Mutations in a minibinder designed against peptidase S24

The target is peptidase S24 from Actinomycetes.

Target sequence: MRVLSSDICGESTVRRSRSQRLDWDTTRVTVRARSNRRLATRVPRLGIAHVRGESMRPLLAPGDRLLIDHHGRPGPGRLVVARFADGTLAVKRAVERRSTRAGDPGWWLLSDNPAEGVDSRHRGPVAEQDVLAVVRARLWPRPSRLR

Starting binder sequence: MIRPEIRREGERYVVSFEDDLISVRFRIPASYAPLIRRRIRELIAAGRADDLFGLGSELPPSAVSGFRPHLRVEA

A model of the two together, with the target as the first chain:
Amino acid sequence: MRVLSSDICGESTVRRSRSQRLDWDTTRVTVRARSNRRLATRVPRLGIAHVRGESMRPLLAPGDRLLIDHHGRPGPGRLVVARFADGTLAVKRAVERRSTRAGDPGWWLLSDNPAEGVDSRHRGPVAEQDVLAVVRARLWPRPSRLR
Amino acid sequence: MIRPEIRREGERYVVSFEDDLISVRFRIPASYAPLIRRRIRELIAAGRADDLFGLGSELPPSAVSGFRPHLRVEA
Repeated sequence: MRVLSSDICGESTVRRSRSQRLDWDTTRVTVRARSNRRLATRVPRLGIAHVRGESMRPLLAPGDRLLIDHHGRPGPGRLVVARFADGTLAVKRAVERRSTRAGDPGWWLLSDNPAEGVDSRHRGPVAEQDVLAVVRARLWPRPSRLR
Repeated sequence: MIRPEIRREGERYVVSFEDDLISVRFRIPASYAPLIRRRIRELIAAGRADDLFGLGSELPPSAVSGFRPHLRVEA
């Protein structure tokens, strides 16, 4: 038997829809967080990234909403979303291919704003399997195509 | 921790899955709600809760609207 929560998730939407009493709340069932690599293989091609932090200024700013392509291939000069070892997701610029210490294919990923943030200068190359998406465009606040 | 939710909005249901980095939400016709509820239960029981984020891909694309992951990314 399953119980679902009536809470609306994630987005800061003020719109409220009244849920039917058939809502099931599964909060009594502990579900552990999973590797974001699985996310890249199980979600639709396109997604939205919500930017925080300053490391990709001047091109990207906190609050930017980006169209991302989970099936896109990284390439030199492309903006990517990657999972770092601490589990965080970050947007960085792919510069060149570099093998990881384990010998796996990877990418040297850099911040556009070198005074801010943590990138491959601090953490080394990121395995290609941990590059989850390529950024295609900013959708908001100022729409523009991004490589 | 992924938190599943199904909420009725008129003739459709909104299905959502969220943890601290990722939010996935999509809408389905009410006729699909029993299938989705069963599938959520099966994945959780099988220890495959991480597959919930992609559940909308198991449905015909014509039955699913708004299916987009939202990721919080550090810059």

All structures and outcomes below come from structural modelling, so they are plausible predictions that no experiment has checked.

Mutant 1 is R7N + I40Y. Binder R7, in strand 1, only grazes target I8, and I40, in helix 1, has no lasting target contact. The mutant scores far below the starting design, which remains the parent sequence. The model cannot place it reliably, and the sparse original contacts do not explain why.

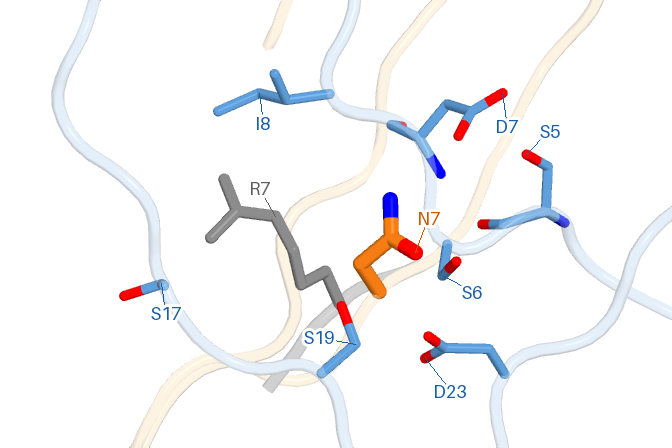
R7N overlaid on the earlier pose near target D7 and I8, with the old side chain in gray, the new one in orange and target residues in blue. Dashes in these pictures mark polar contacts in a single prediction; the discussion ignores those that don't recur across predictions.

Mutant 2 is P4I + L21R. Binder P4, in strand 1, rests against target T26, and loop residue L21 against target L89. The pair comes out ahead in the prediction and becomes the parent sequence. In a shifted pose, I4 touches target V31 and hydrogen-bonds with it, backbone to backbone. R21 still meets target L89 and bonds to the backbone of G87, despite lying against the like-charged R37. Binder E5 and D20 gain salt bridges to target R28 and R37, respectively. Replacing proline frees a backbone NH, which may help strand pairing, though either mutation could account for the gain.

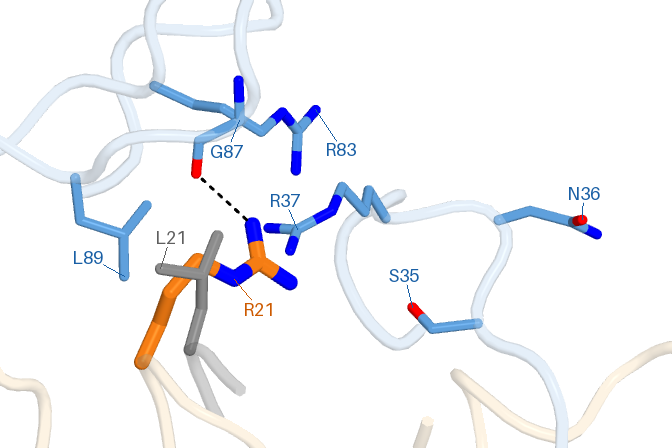
L21R beside target R37, G87 and L89.

Mutant 3 is F53E + L71W. Binder F53, in helix 2, brushes target A40. L71, in strand 4, touches target L89 and pairs with the backbone of I48 and H50. This mutant scores below the parent sequence. W71 keeps the pairing and reaches target A40, I68, H70, V81, L89 and L132, while E53 lies against L39 and V43. Binder D20 loses its salt bridge, and strand 1 loses contacts. The bulky indole, or a charge beside hydrophobic residues, may be responsible.

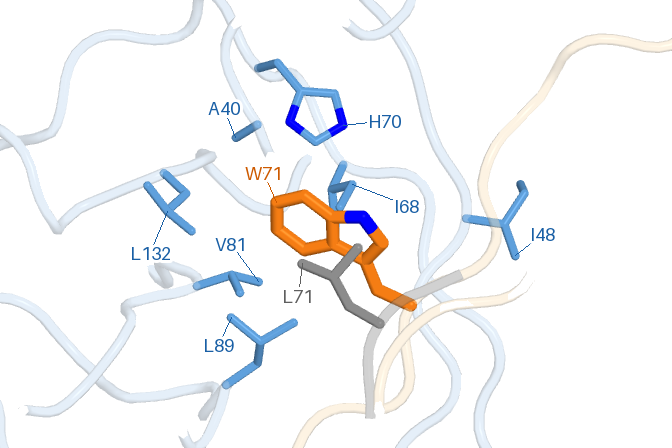
L71W among target I68, H70, V81, L89 and L132.

Mutant 4 is E58I + L71M. Binder E58, in helix 2, has marginal contact with target R42, and L71 pairs with target I48 and H50 beside L89. The result falls far behind the parent sequence. No dependable pose emerges, so contacts cannot show which mutation is at fault.

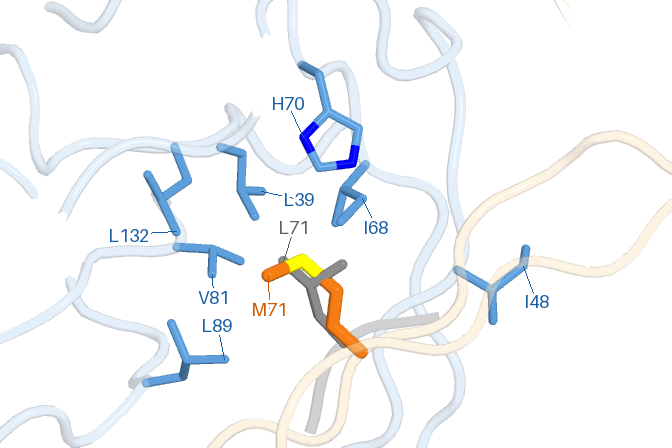
L71M near target I68, V81 and L89.

Mutant 5 is R8F + F53L. Binder R8, in strand 1, skims target D25, as F53 does target A40. The mutant scores far below the parent sequence. Neither new side chain holds a target contact, and binder S57 leaves target R42. These small changes do not explain so large a drop.

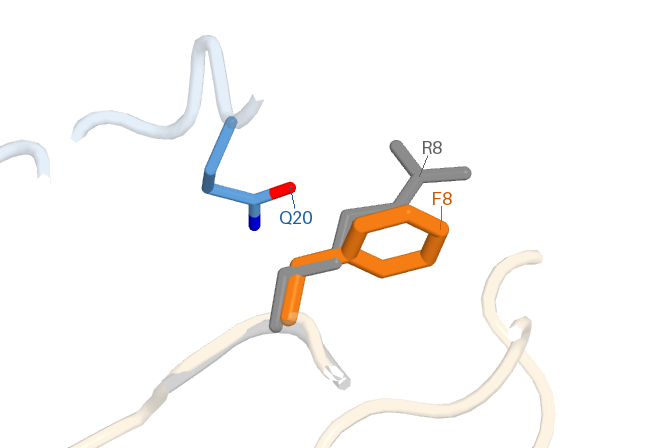
R8F near target Q20, with the old binder overlaid on the new pose.

Mutant 6 is E5L + A75E. Binder E5, in strand 1, forms a salt bridge with target R28. The terminal A75 bonds to the backbone of target R52 and S55 and touches G53 and M56. In the prediction, the pair comes out far behind. The pose moves, L5 has no steady partner, and E75 gives up target R52 and M56 to lie against T88 and A90. Binder D20 also loses its salt bridge. Lost charge pairs and a displaced terminus probably both contribute.

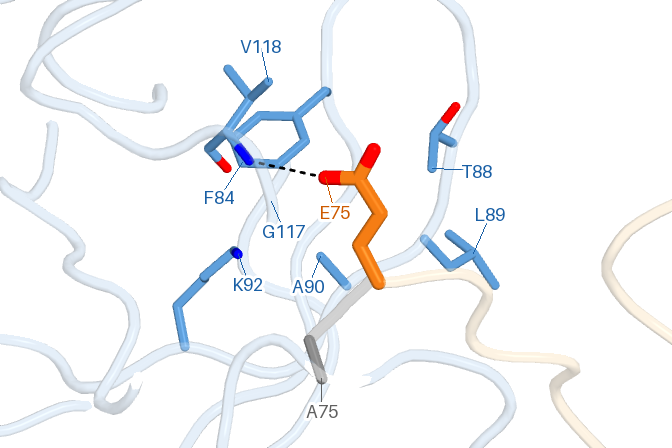
E75 from the A75E mutation near target T88, A90 and V118.

Mutant 7 is R7E + D20M. Binder R7 sits near the like-charged target R28, and loop residue D20 forms a salt bridge with target R37. The mutant scores below the parent sequence. The pose shifts, neither new residue engages the target, and the bridge from binder E5 to target R28 also disappears. Losing both bridges plausibly outweighs any relief of repulsion.

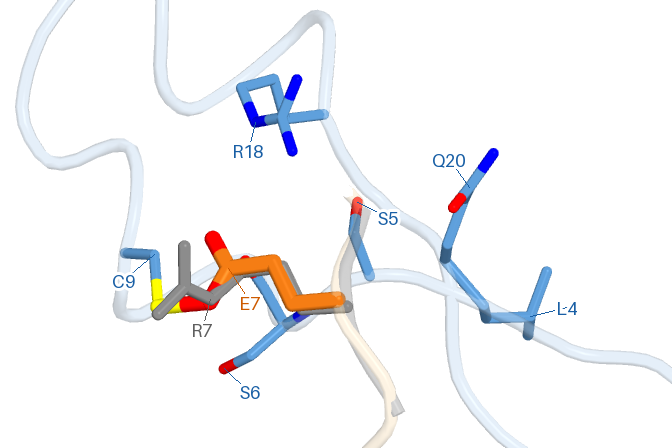
R7E near target R18 and Q20, with the old binder overlaid on the new pose.

Mutant 8 is R7Y + P69F. Binder R7 lies close to target R28, while P69, in strand 4, touches target P44 and pairs with the backbone of I48. This combination scores above the parent sequence and replaces it. Y7 rests against target R28, and F69 keeps the old contacts while adding target V43 and H70. An aromatic ring in place of a repelling charge may help, as may fuller coverage of the V43 and P44 patch, but the effects are not separated.

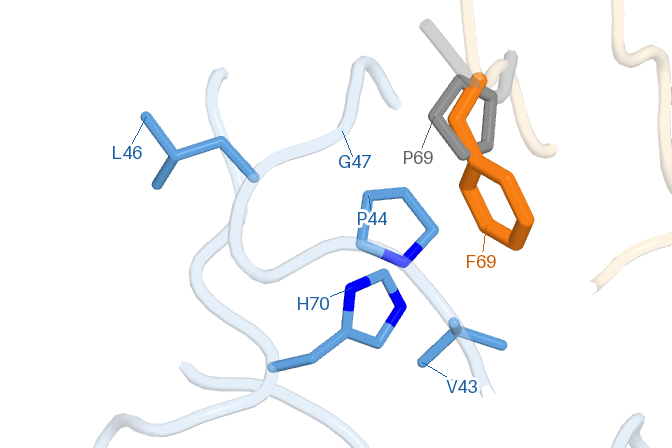
P69F beside target V43, P44 and H70.

Mutant 9 is S57N + L71D. Binder S57, in helix 2, hydrogen-bonds to target R42 through its backbone. L71, besides its strand pairing, now touches target A49, I68 and L89. The mutant comes out far behind in the prediction. Its placement is uncertain, but burying a carboxylate in this largely hydrophobic pocket is a likely cost.

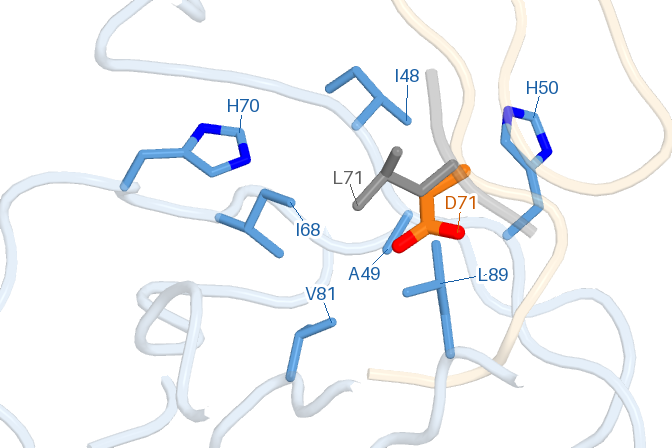
L71D overlaid on the earlier pose near target A49, I68 and L89.

Mutant 10 is H70Y + E74Q, both in strand 4. Binder H70 lies against target I48 and H50 and hydrogen-bonds to H50. E74 touches target T88 and pairs with the backbone of L89 and V91. The pair scores far below the parent sequence. Y70 stays against the same residues without the hydrogen bond, and Q74 keeps its pairing but leaves T88. Binder R21 also loses its bond to target G87. The missing bonds, or the removal of an acid facing an arginine-rich target, may matter.

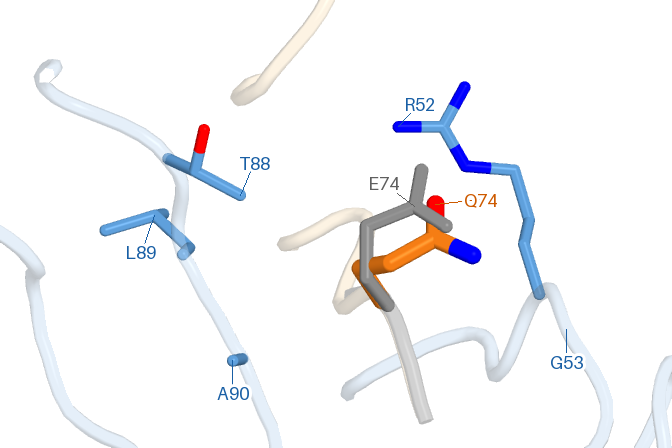
E74Q near target R52, T88 and L89.

Mutant 11 is R21L + A45M. Binder R21 bonds to the backbone of target R37 and G87 and touches R37 and L89, while A45, in helix 1, has no regular partner. This mutant falls far behind the parent sequence. L21 makes only slight contact with target G87, and M45 finds no partner. Leucine's inability to form side-chain hydrogen bonds is a likely cause, consistent with mutant 2.

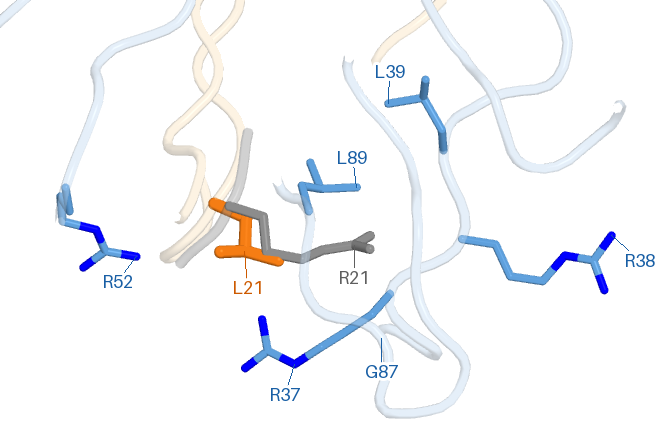
R21L near target R37, G87 and L89.

Mutant 12 is M1W + A75S, at opposite ends of the binder. M1 lies along target R32, A33 and R34, and A75 bonds to target R52 and S55 beside M56. The mutant scores below the parent sequence. W1 touches the same residues as methionine, and S75 adds side-chain bonds to the target backbone from R52 to S55. The contacts do not explain the decline.

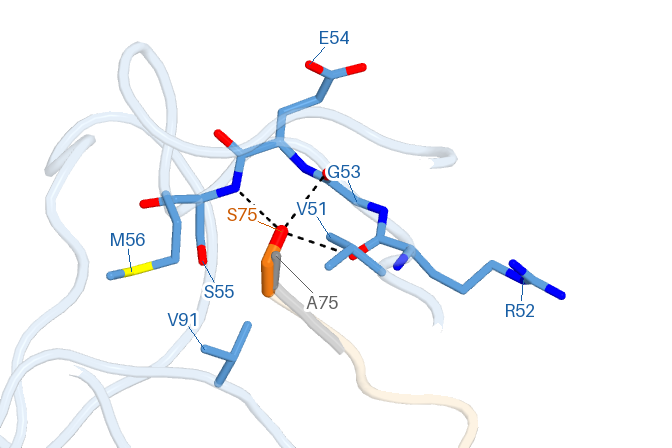
A75S beside target R52, G53, E54, S55 and M56.

Mutant 13 is A33V + D50R. Binder A33, in helix 1, makes no persistent target contact. D50, in helix 2, nestles into the target loop from S35 to R38, bonding to S35 and the backbone of N36 and R37. The prediction puts this pair far behind. The pose changes, neither new residue holds a contact, and binder I2 loses its pairing with target A33. A long, positive side chain probably cannot replace aspartate in this basic loop.

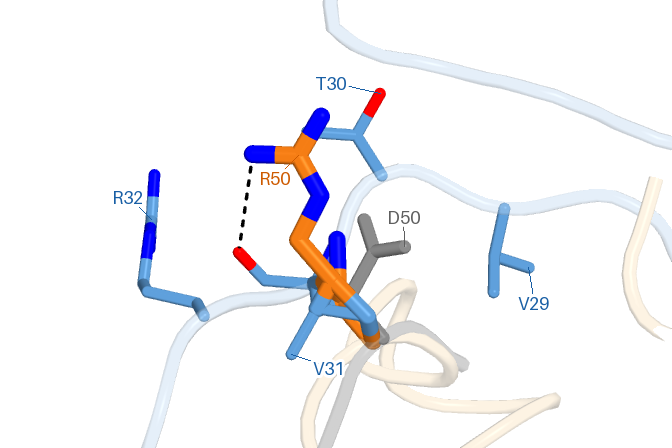
D50R near target V29 to R32, with the old binder overlaid on the new pose.

Mutant 14 is R21Q + L71I. Binder R21 bonds to the backbone of target R37 and G87, and L71 sits against target A49, I68 and L89. The mutant scores below the parent sequence. Q21 bonds to the backbone of target G87 and L89 but no longer reaches R37. I71 adds target V81, while binder I6 loses its pairing with target V29. Glutamine's shorter reach or isoleucine's branched shape may be the cost.

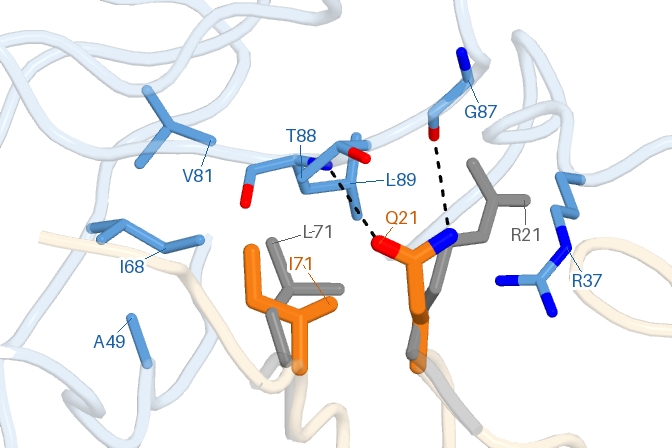
L71I and R21Q near target R37, I68, V81, G87 and L89.

Mutant 15 is Y7L + H70F. Binder Y7 rests against target R28, and binder H70 touches target I48 and hydrogen-bonds to H50. The pair comes out behind in the prediction. Both new residues keep their neighbours, but the bond to H50 is gone, as in mutant 10. That loss may matter, as may the loss of an aromatic face against target R28.

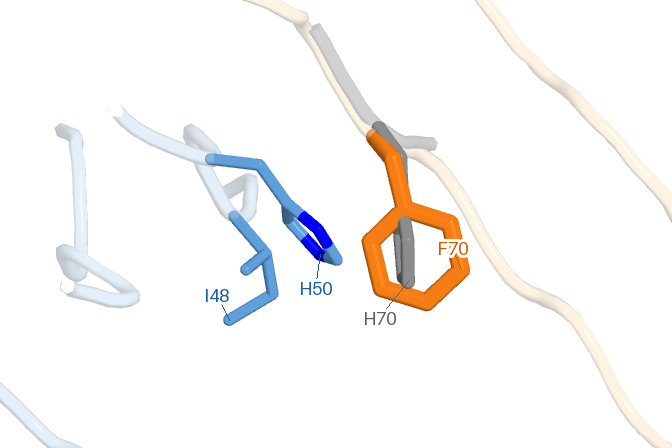
H70F beside target I48 and H50.

Mutant 16 is F67Y + L71Y. Binder F67, in the loop before strand 4, touches target P44, and L71 contacts target A49, I68 and L89. The mutant scores above the parent sequence and takes its place. Y67 stays against P44. Y71 keeps the strand pairing and leucine's contacts, extends to target V81 and hydrogen-bonds to target H70. Filling the pocket while bonding to that histidine, a combination not seen with the other residues tried here, may explain the gain, though F67Y could contribute.

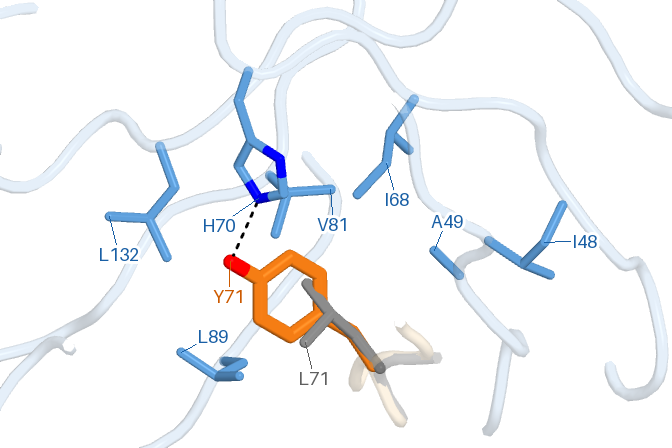
L71Y among target A49, I68, H70, V81 and L89.

The best design is mutant 16, which carries P4I + R7Y + L21R + F67Y + P69F + L71Y. It scores far above the starting design, and its interface is predicted with confidence.

Final binder sequence: MIRIEIYREGERYVVSFEDDRISVRFRIPASYAPLIRRRIRELIAAGRADDLFGLGSELPPSAVSGYRFHYRVEA

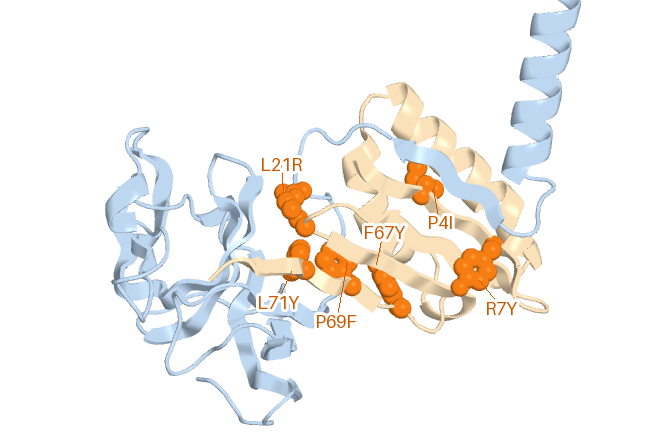
The final complex, with the target in pale blue, the binder in pale orange and side chains that differ from the start as orange spheres.

The predictions favor a binder that pairs with the target's backbone along two strands. Binder I2, I4, I6 and R8 pair with target A33, V31, V29 and T27, with isoleucine apparently preferred to proline at position 4. Binder residues 69 to 75 follow target I48 to S55 and also pair with L89 and V91. Here the favored side chains are aromatics at 67 and 69 over target P44, histidine at 70 to bond with target H50, and tyrosine at 71 in the largely hydrophobic pocket. Binder V73, never varied, sits among target A49, V51, V81 and L89 to V91, and a small alanine suits the terminus.

Around these strands, the predictions favor acids at binder positions 5 and 20 for target R28 and R37, and aspartate at 50 for the target's S35 to R38 loop. They also favor tyrosine at 7 against target R28, and arginine at 21 to bond with the backbone of target G87. Changes to avoid appear to include removing these acids or E74, replacing binder H70 with a larger ring, and putting a charge at 71. Extra contacts alone do not ensure a better prediction, as W71 and S75 illustrate. Because every mutant changes two positions, each single-residue preference remains an inference.